# Nanobody variants against a ubiquitin-like domain

The target is a ubiquitin-like domain-containing protein from sordariomyceta.

Target sequence: MSGSDENGSPGSAPSKPEEAQQTEHLNIKVTDNNNEVFFKIKRTTQLKKLMDAFCERQGKAPSSVRFLFDGSRVQATDSPDTLDMQDGDTLEVHQEQIGGSA

Starting nanobody (VHH), numbered sequentially along the chain: QVQLQESGGGLVQAGGSLRLSCTTSGFTFNLYPMSWFRQAPGEEREFVGEIDDLIDETRYADSVKGRFTISRDNAKNTFYLQMNSLKTEDTAVYYCARRSEQIKSYGYPESYGPWGQGTQVTVSS

Structure prediction before any mutation:
């Protein structure tokens, strides 16, 4: 079960400014050779969700691409927090190599 | 095929409650911001509220804050609008819609598509 079942307040500003005041959204640029797409994402959200959203909107199979941050492959369980990402950071999208080539 | 279908509309007295549902298919709905709009006769579609899972936010028009609540059930590909303390001014056809890009300005109908067919809510005094 993903974390989407959590008991939340109505959709207004956070009610716990001291604890969650620094919980911000990041604008992340996702780019391949031809396209740039920007996502706003919470620092604690698993990047799998962002990668899946990019693939769905671009019509790409998730298995056909890999995502890099600072040259390192992003794993499905990573989040902006675990990668220490900052606002405006970029994920690069590269074609995944599938099997042997001919 | 991307599809959205609203249900749950009806006739209710002022002060009453209704829950609307939007059932989706053909896309992964929690990867997109999802919204409710409404349209009274002779008016343009008006933003009611929106849930955006990537930023864990739900937003509401000022006219409905504190009375309406959006929620979702990912297992059923359905999201809901709980409408409490209804007023005659809430009478409208209610539509659900998918926002095409998260960064676009929300609340403007041109940022949304596809749309559902609509469900009528009538609040009598």
């Amino acid at each position: 079960m993903s974390g989407s079942d959590e008991n939340g307040s109505p959709g207004s500003a956070p009610s716990k400014p001291e604890e969650a005041q620094q919980t911000e959204h990041l604008n992340i640029k996702v780019t391949d050779n031809n396209n740039e797409v920007f996502f706003k994402i919470k620092r604690t959200t698993q990047l799998k969700k962002l990668m899946d959203a990019f693939c769905e909107r671009q019509g790409k199979a998730p298995s056909s691409v890999r995502f890099l941050f600072d040259g390192s492959r992003v794993q499905a369980t990573d989040s902006p927090d675990t990668l220490d990402m900052q606002d405006g950071d970029t994920l690069e999208v590269h074609q995944e190599q599938i099997g042997g080539s001919a | 095929q991307v599809q959205l279908q609203e249900s749950g509309g009806g006739l209710v007295q002022a002060g009453g409650s209704l829950r609307l549902s939007c059932t989706t298919s053909g896309f992964t709905f929690n990867l997109y911001p999802m919204s409710w709009f409404r349209q009274a006769p002779g008016e343009e579609r008006e933003f009611v509220g929106e849930i955006d899972d990537l930023i864990d936010e739900t937003r509401y028009a000022d006219s409905v804050k504190g009375r309406f609540t959006i929620s979702r059930d990912n297992a059923k590909n359905t999201f809901y609008l709980q409408m409490n303390s209804l007023k005659t001014e809430d009478t409208a056809v209610y539509y659900c819609a998918r926002r095409s890009e998260q960064i676009k300005s929300y609340g403007y109908p041109e940022s949304y598509g596809p749309w559902g067919q609509g469900t009528q809510v009538t609040v009598s005094s």

All structures and binding effects here are computed predictions, and experiments might show something different.

Design 1. Glu101Arg, in the binder's CDR3, is predicted to weaken binding. The original glutamate only grazes target Arg57, and the variant cannot be placed reliably on the target. Bringing a positive side chain near that arginine may cause repulsion. The starting design remains the template, the best design so far and the basis for the next mutation.

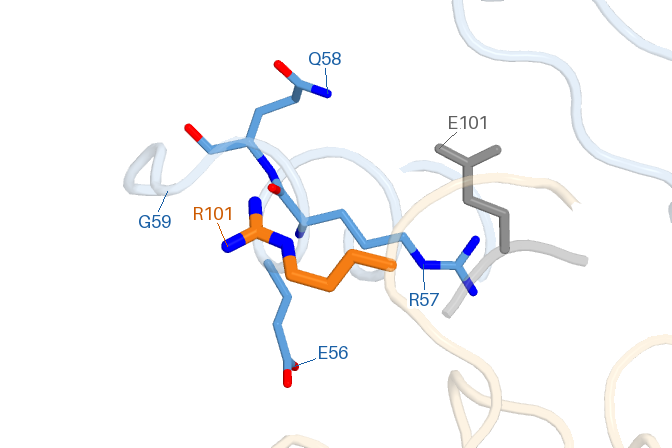
Glu101Arg is overlaid on the template's pose near target Glu56, Arg57 and Gln58, with the old side chain gray, the new one orange and target residues blue. Only one of the repeated predictions is pictured each time, with dashes for its possible hydrogen bonds; the description keeps to bonds found in a majority of the models.

Design 2. Predicted affinity falls with Gln102Pro in CDR3. The glutamine lies against target Lys40 and hydrogen-bonds to its backbone. Proline lacks the polar side chain and restricts the loop's shape, either of which could matter, although the variant's binding geometry is uncertain. The template keeps Gln102.

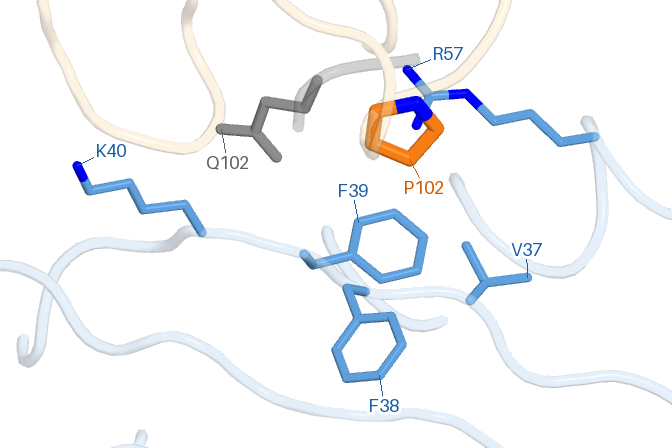
Gln102Pro is shown with target Phe38, Phe39, Lys40 and Arg57.

Design 3. Phe27Asp and Leu31Ile, both in CDR1, together lower predicted affinity. Binder Phe27 makes only marginal contact with target Glu56, whereas Leu31 rests on the target helix at Lys49, Asp52, Ala53 and Glu56 and forms a backbone hydrogen bond to Arg57. Isoleucine branches closer to the backbone and may fit this surface less well. With no dependable model of the complex and both mutations made at once, the cause stays open. Neither is kept.

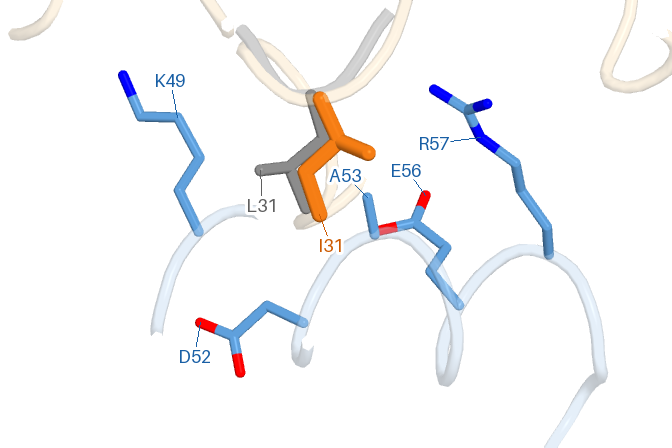
Leu31Ile is overlaid on the template's pose beside target Lys49, Asp52, Ala53 and Glu56.

Design 4. Ile55Gly in CDR2 is predicted to weaken binding greatly. The isoleucine packs against target His25, Lys40 and Ile41, while its backbone hydrogen-bonds to His25. No reliable placement emerges for the variant, but glycine presumably gives up this packing on the target's strands and loosens the loop. Ile55 stays.

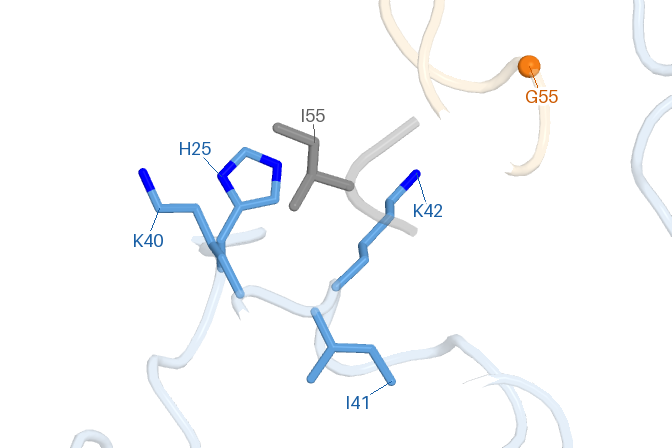
Ile55Gly is overlaid on the template's pose among target His25, Lys40, Ile41 and Lys42.

Design 5. With Phe29Ile and Asn30Asp in CDR1, predicted affinity rises sharply. Neither original residue contacts the target steadily, nor does Ile29, but Asp30 forms a salt bridge with target Lys49. The binder shifts so that its Leu54 reaches target Leu50, while its Tyr32 and Ile103 lose packing on target Arg57 and Phe39, respectively. The new charge pair is a plausible source of the gain, though this design does not separate the mutations. Both enter the template.

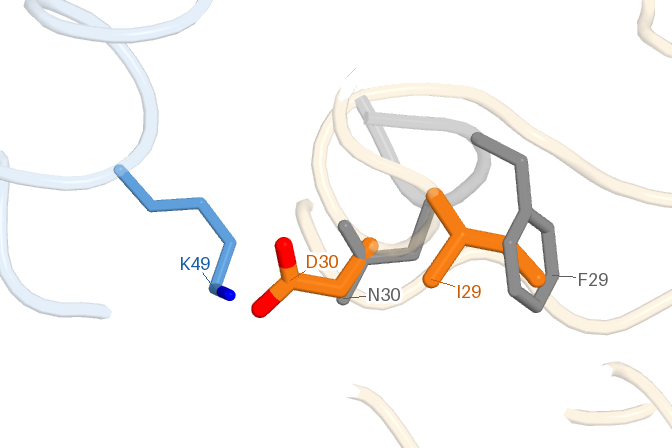
Asn30Asp and Phe29Ile are shown with target Lys49.

Design 6. Combining Ile55Asp with Gln102Pro is predicted to weaken binding. Asp55 trades the isoleucine's contacts with target His25, Lys40 and Ile41 for packing on Lys42 and hydrogen bonds to Thr45 and the Lys42 backbone. Pro102 loses the glutamine's hold on target Lys40 and merely brushes Phe38. In the shifted pose, CDR1 gains contacts with the target helix, but binder Leu54 loses its backbone hydrogen bonds to target Lys42 and Thr45, and binder Asp56 loses its salt bridge to Lys42. The new contacts apparently do not compensate, and the pair is dropped.

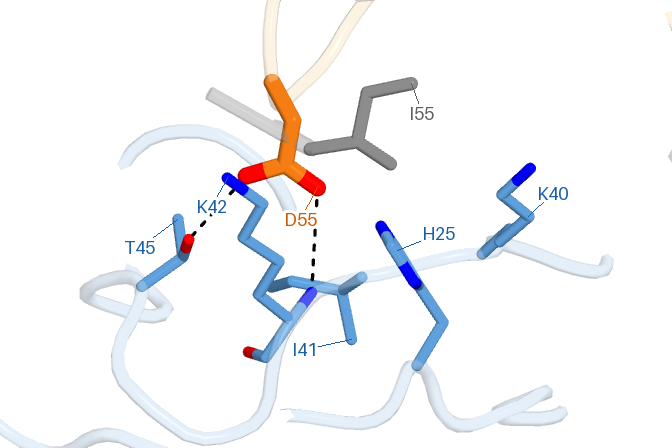
Ile55Asp is shown with target His25, Lys40, Ile41, Lys42 and Thr45.

Design 7. Asp53Ser in CDR2 lowers predicted affinity. Both side chains lie against target Lys49, but the binder moves, bringing its Arg72 close to that lysine and taking its Leu54 off target Leu50. A negative residue here may help offset the neighboring positive charges, which serine cannot do. The template retains Asp53.

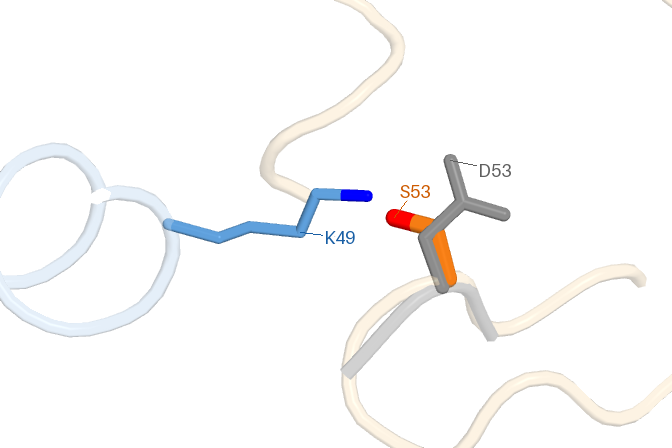
Asp53Ser is shown beside target Lys49.

Design 8. Predicted affinity falls when CDR2 carries Leu54Ile. Leucine nestles among target Phe39, Ile41, Lys49 and Leu50, with backbone hydrogen bonds to Lys42 and Thr45. Isoleucine loses Leu50 and those bonds. The repositioned binder gains contacts with target Arg57, but loses contacts with His25 and the salt bridge to Lys42. Since the residues are isomers, side-chain shape seems to matter beyond hydrophobicity. Leu54 is kept.

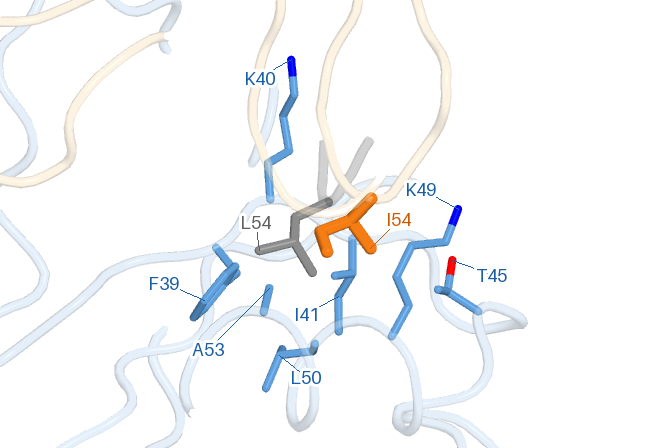
Leu54Ile is shown among target Phe39, Ile41, Thr45, Lys49 and Leu50.

Design 9. Lys104Ser in CDR3 is predicted to strengthen binding. Neither residue has a persistent target contact, but the pose adjusts, restoring the packing of binder Tyr32 on target Arg57 and of binder Ile103 on target Phe39. The benefit is probably indirect, through loop shape or through less positive charge facing a site rich in basic residues. Ser104 joins the template.

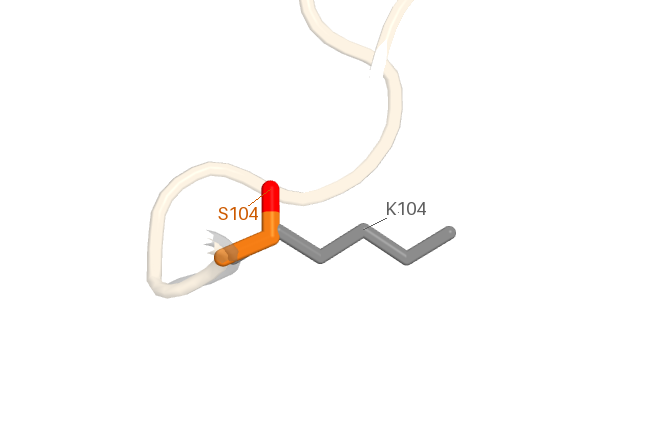
Lys104Ser is shown with no target residue close enough to draw.

Design 10. Tyr32Asn in CDR1 causes a large fall in predicted affinity. Tyrosine hydrogen-bonds to target Glu56 and packs against Glu56 and Arg57. Asparagine hydrogen-bonds to both but supplies none of that packing. Binder Leu31 and Asp53 also lose packing on target Glu56 and Lys49, respectively, although CDR3 gains contacts with target Arg57 and Phe39. The ring's broad surface appears to be worth more than extra hydrogen bonding, and Tyr32 stays.

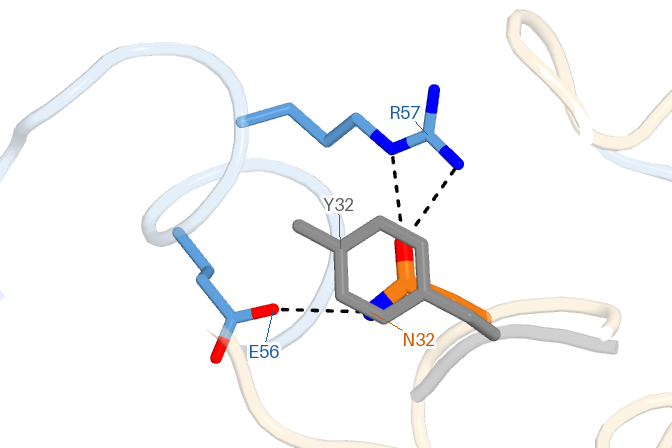
Tyr32Asn is shown with target Glu56 and Arg57.

Design 11. Predicted affinity rises with Gly113Asp in CDR3. Neither glycine nor aspartate engages the target consistently, and no contacts change elsewhere, so the contacts do not explain the result. A stiffer loop or a more negative binder might contribute. The mutation is carried into the template.

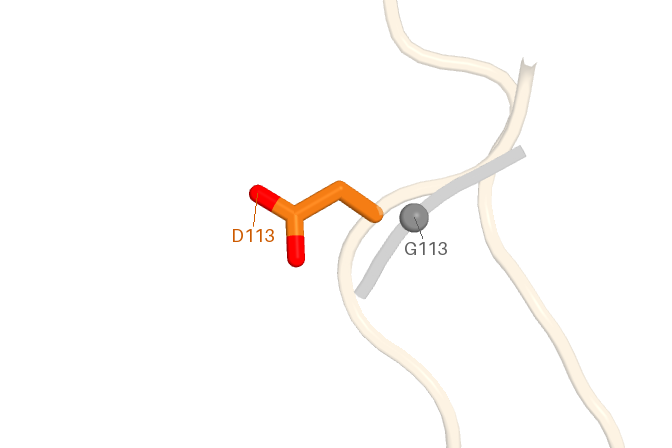
Gly113Asp is shown with no target residue within drawing range.

Design 12. Phe27Lys in CDR1 is predicted to weaken binding substantially. Lysine packs against target Glu56, which phenylalanine only skims, but binder Thr28 and Tyr32 lose their hydrogen bonds to that glutamate. Phenylalanine may support the loop shape that positions these neighbors, a role that an apparently complementary charge does not fill. The template is unchanged.

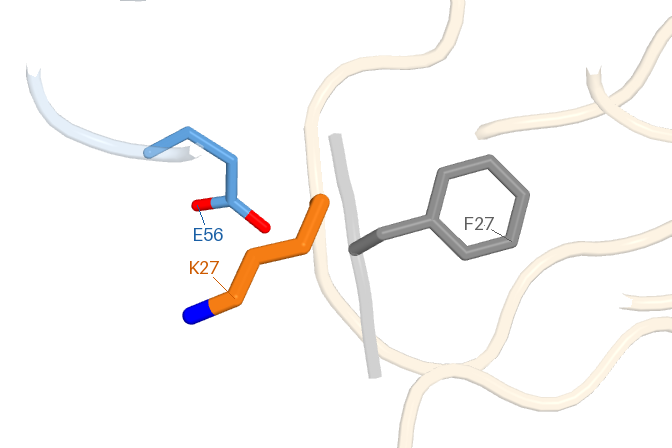
Phe27Lys is shown beside target Glu56.

Design 13. With Leu31Ser, predicted affinity falls steeply. Leucine covers target Lys49, Asp52, Ala53 and Glu56, and the serine variant has no well-defined bound position. A small polar side chain probably cannot cover the alanine and the nonpolar parts of the charged residues around it. Design 3 is also consistent with a preference for leucine, which is retained.

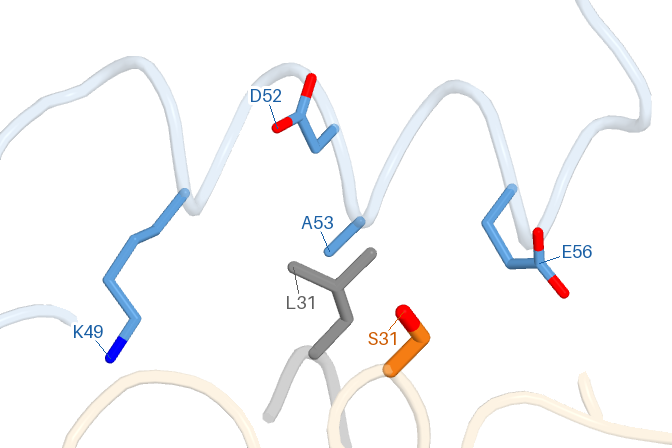
Leu31Ser is shown with target Lys49, Asp52, Ala53 and Glu56.

Design 14. Pro33Glu in CDR1 and Ile55Ser in CDR2 are together predicted to weaken binding greatly. In the template, proline lightly touches target Arg57, and isoleucine sits against target His25, Lys40 and Ile41. The variant's placement is too uncertain to assign contacts. Lost packing at position 55 would agree with designs 4 and 6, but removing proline's constraint on CDR1 may also contribute. Neither mutation is adopted.

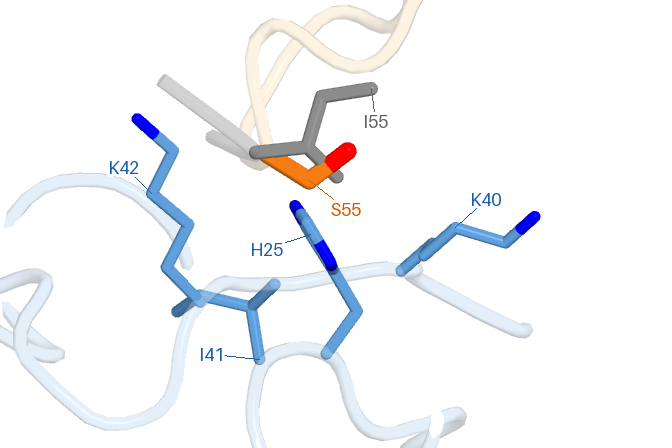
Ile55Ser is shown with target His25, Lys40, Ile41 and Lys42.

Design 15. Asp30Ser sharply lowers predicted affinity. The salt bridge with target Lys49 gives way to a glancing contact, and as the pose shifts, binder Glu57 exchanges packing on target His25 for a hydrogen bond. Because Ile29 is still present, this design isolates position 30 and supports the inference that its charge contributes to the gain in design 5. Asp30 remains.

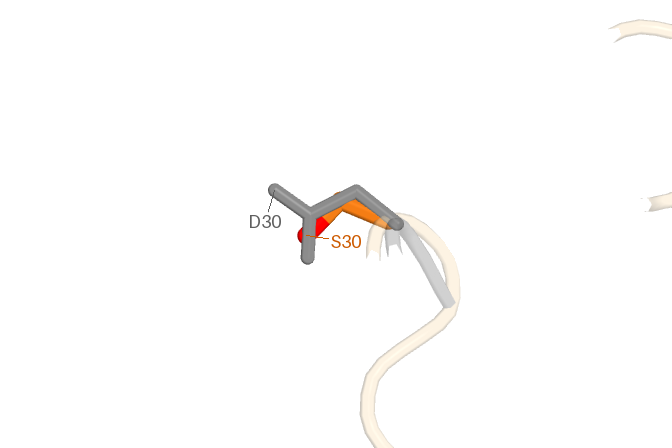
Asp30Ser is shown with the template overlaid on the variant's pose and no target residue near enough to draw.

Design 16. Thr28Tyr in CDR1 brings a large drop in predicted affinity. Threonine hydrogen-bonds to target Glu56 through both backbone and side chain, whereas tyrosine keeps only the backbone bond. CDR2 also loses contacts with target His25 and Lys42. Tyrosine's hydroxyl probably sits too far out to replace threonine's, and its bulk may disturb the wider fit. The template keeps Thr28.

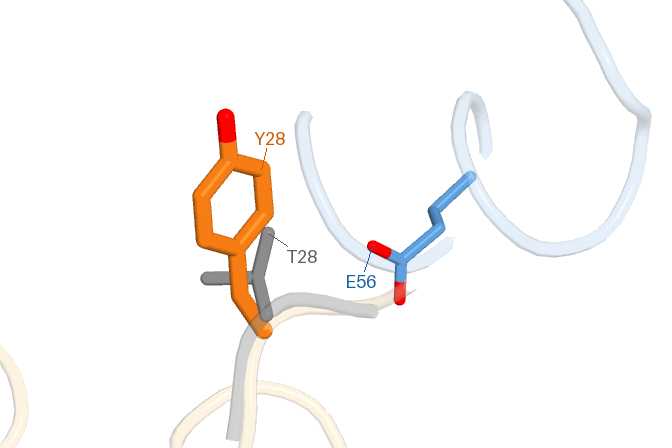
Thr28Tyr is shown beside target Glu56.

The best design overall is design 11, which carries Phe29Ile, Asn30Asp, Lys104Ser and Gly113Asp. Its predicted affinity is far higher than that of the starting nanobody, and its interface is modelled with confidence.

Final sequence: QVQLQESGGGLVQAGGSLRLSCTTSGFTIDLYPMSWFRQAPGEEREFVGEIDDLIDETRYADSVKGRFTISRDNAKNTFYLQMNSLKTEDTAVYYCARRSEQISSYGYPESYDPWGQGTQVTVSS

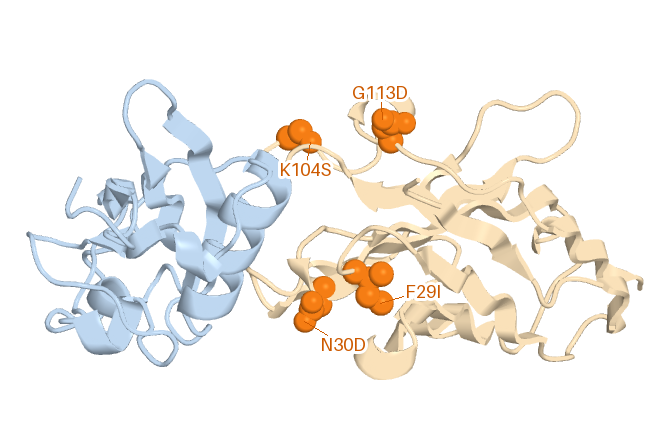
The final complex is shown with the target pale blue, the binder pale orange and the side chains that differ from the start as orange spheres.

Against this target, the predictions favor a binder whose CDR1 covers the helix from Lys49 to Arg57. That calls for a short hydrogen-bonding side chain at position 28 (threonine) facing target Glu56, an aspartate at 30 paired with target Lys49, a leucine at 31 lying across the helix, and a tyrosine at 32 against target Glu56 and Arg57. Phenylalanine is preferred at binder position 27 despite making little direct contact.

In CDR2, the predictions favor nonpolar residues flanked by acidic ones. Leu54 fits among target Phe39, Ile41 and Leu50, and Ile55 covers target His25, Lys40 and Ile41, while Asp53 and Asp56 meet target Lys49 and Lys42, respectively. In CDR3, Gln102 hydrogen-bonds to the backbone of target Lys40, and Ile103 rests on target Phe38. The roles of binder Asp56 and Ile103 are inferred from contacts alone. Away from direct contact, Ser104 and Asp113 are preferred, consistent with a less positive binder suiting this basic site.

The predictions disfavor added positive charge at binder positions 27 and 101, smaller side chains at 31, 32 and 55, loss of the acids at 30 and 53, a bulky ring at 28 and proline at 102. Even the conservative change from leucine to isoleucine at 54 is expected to cost affinity, and a new contact is best weighed against the packing and hydrogen bonds it displaces.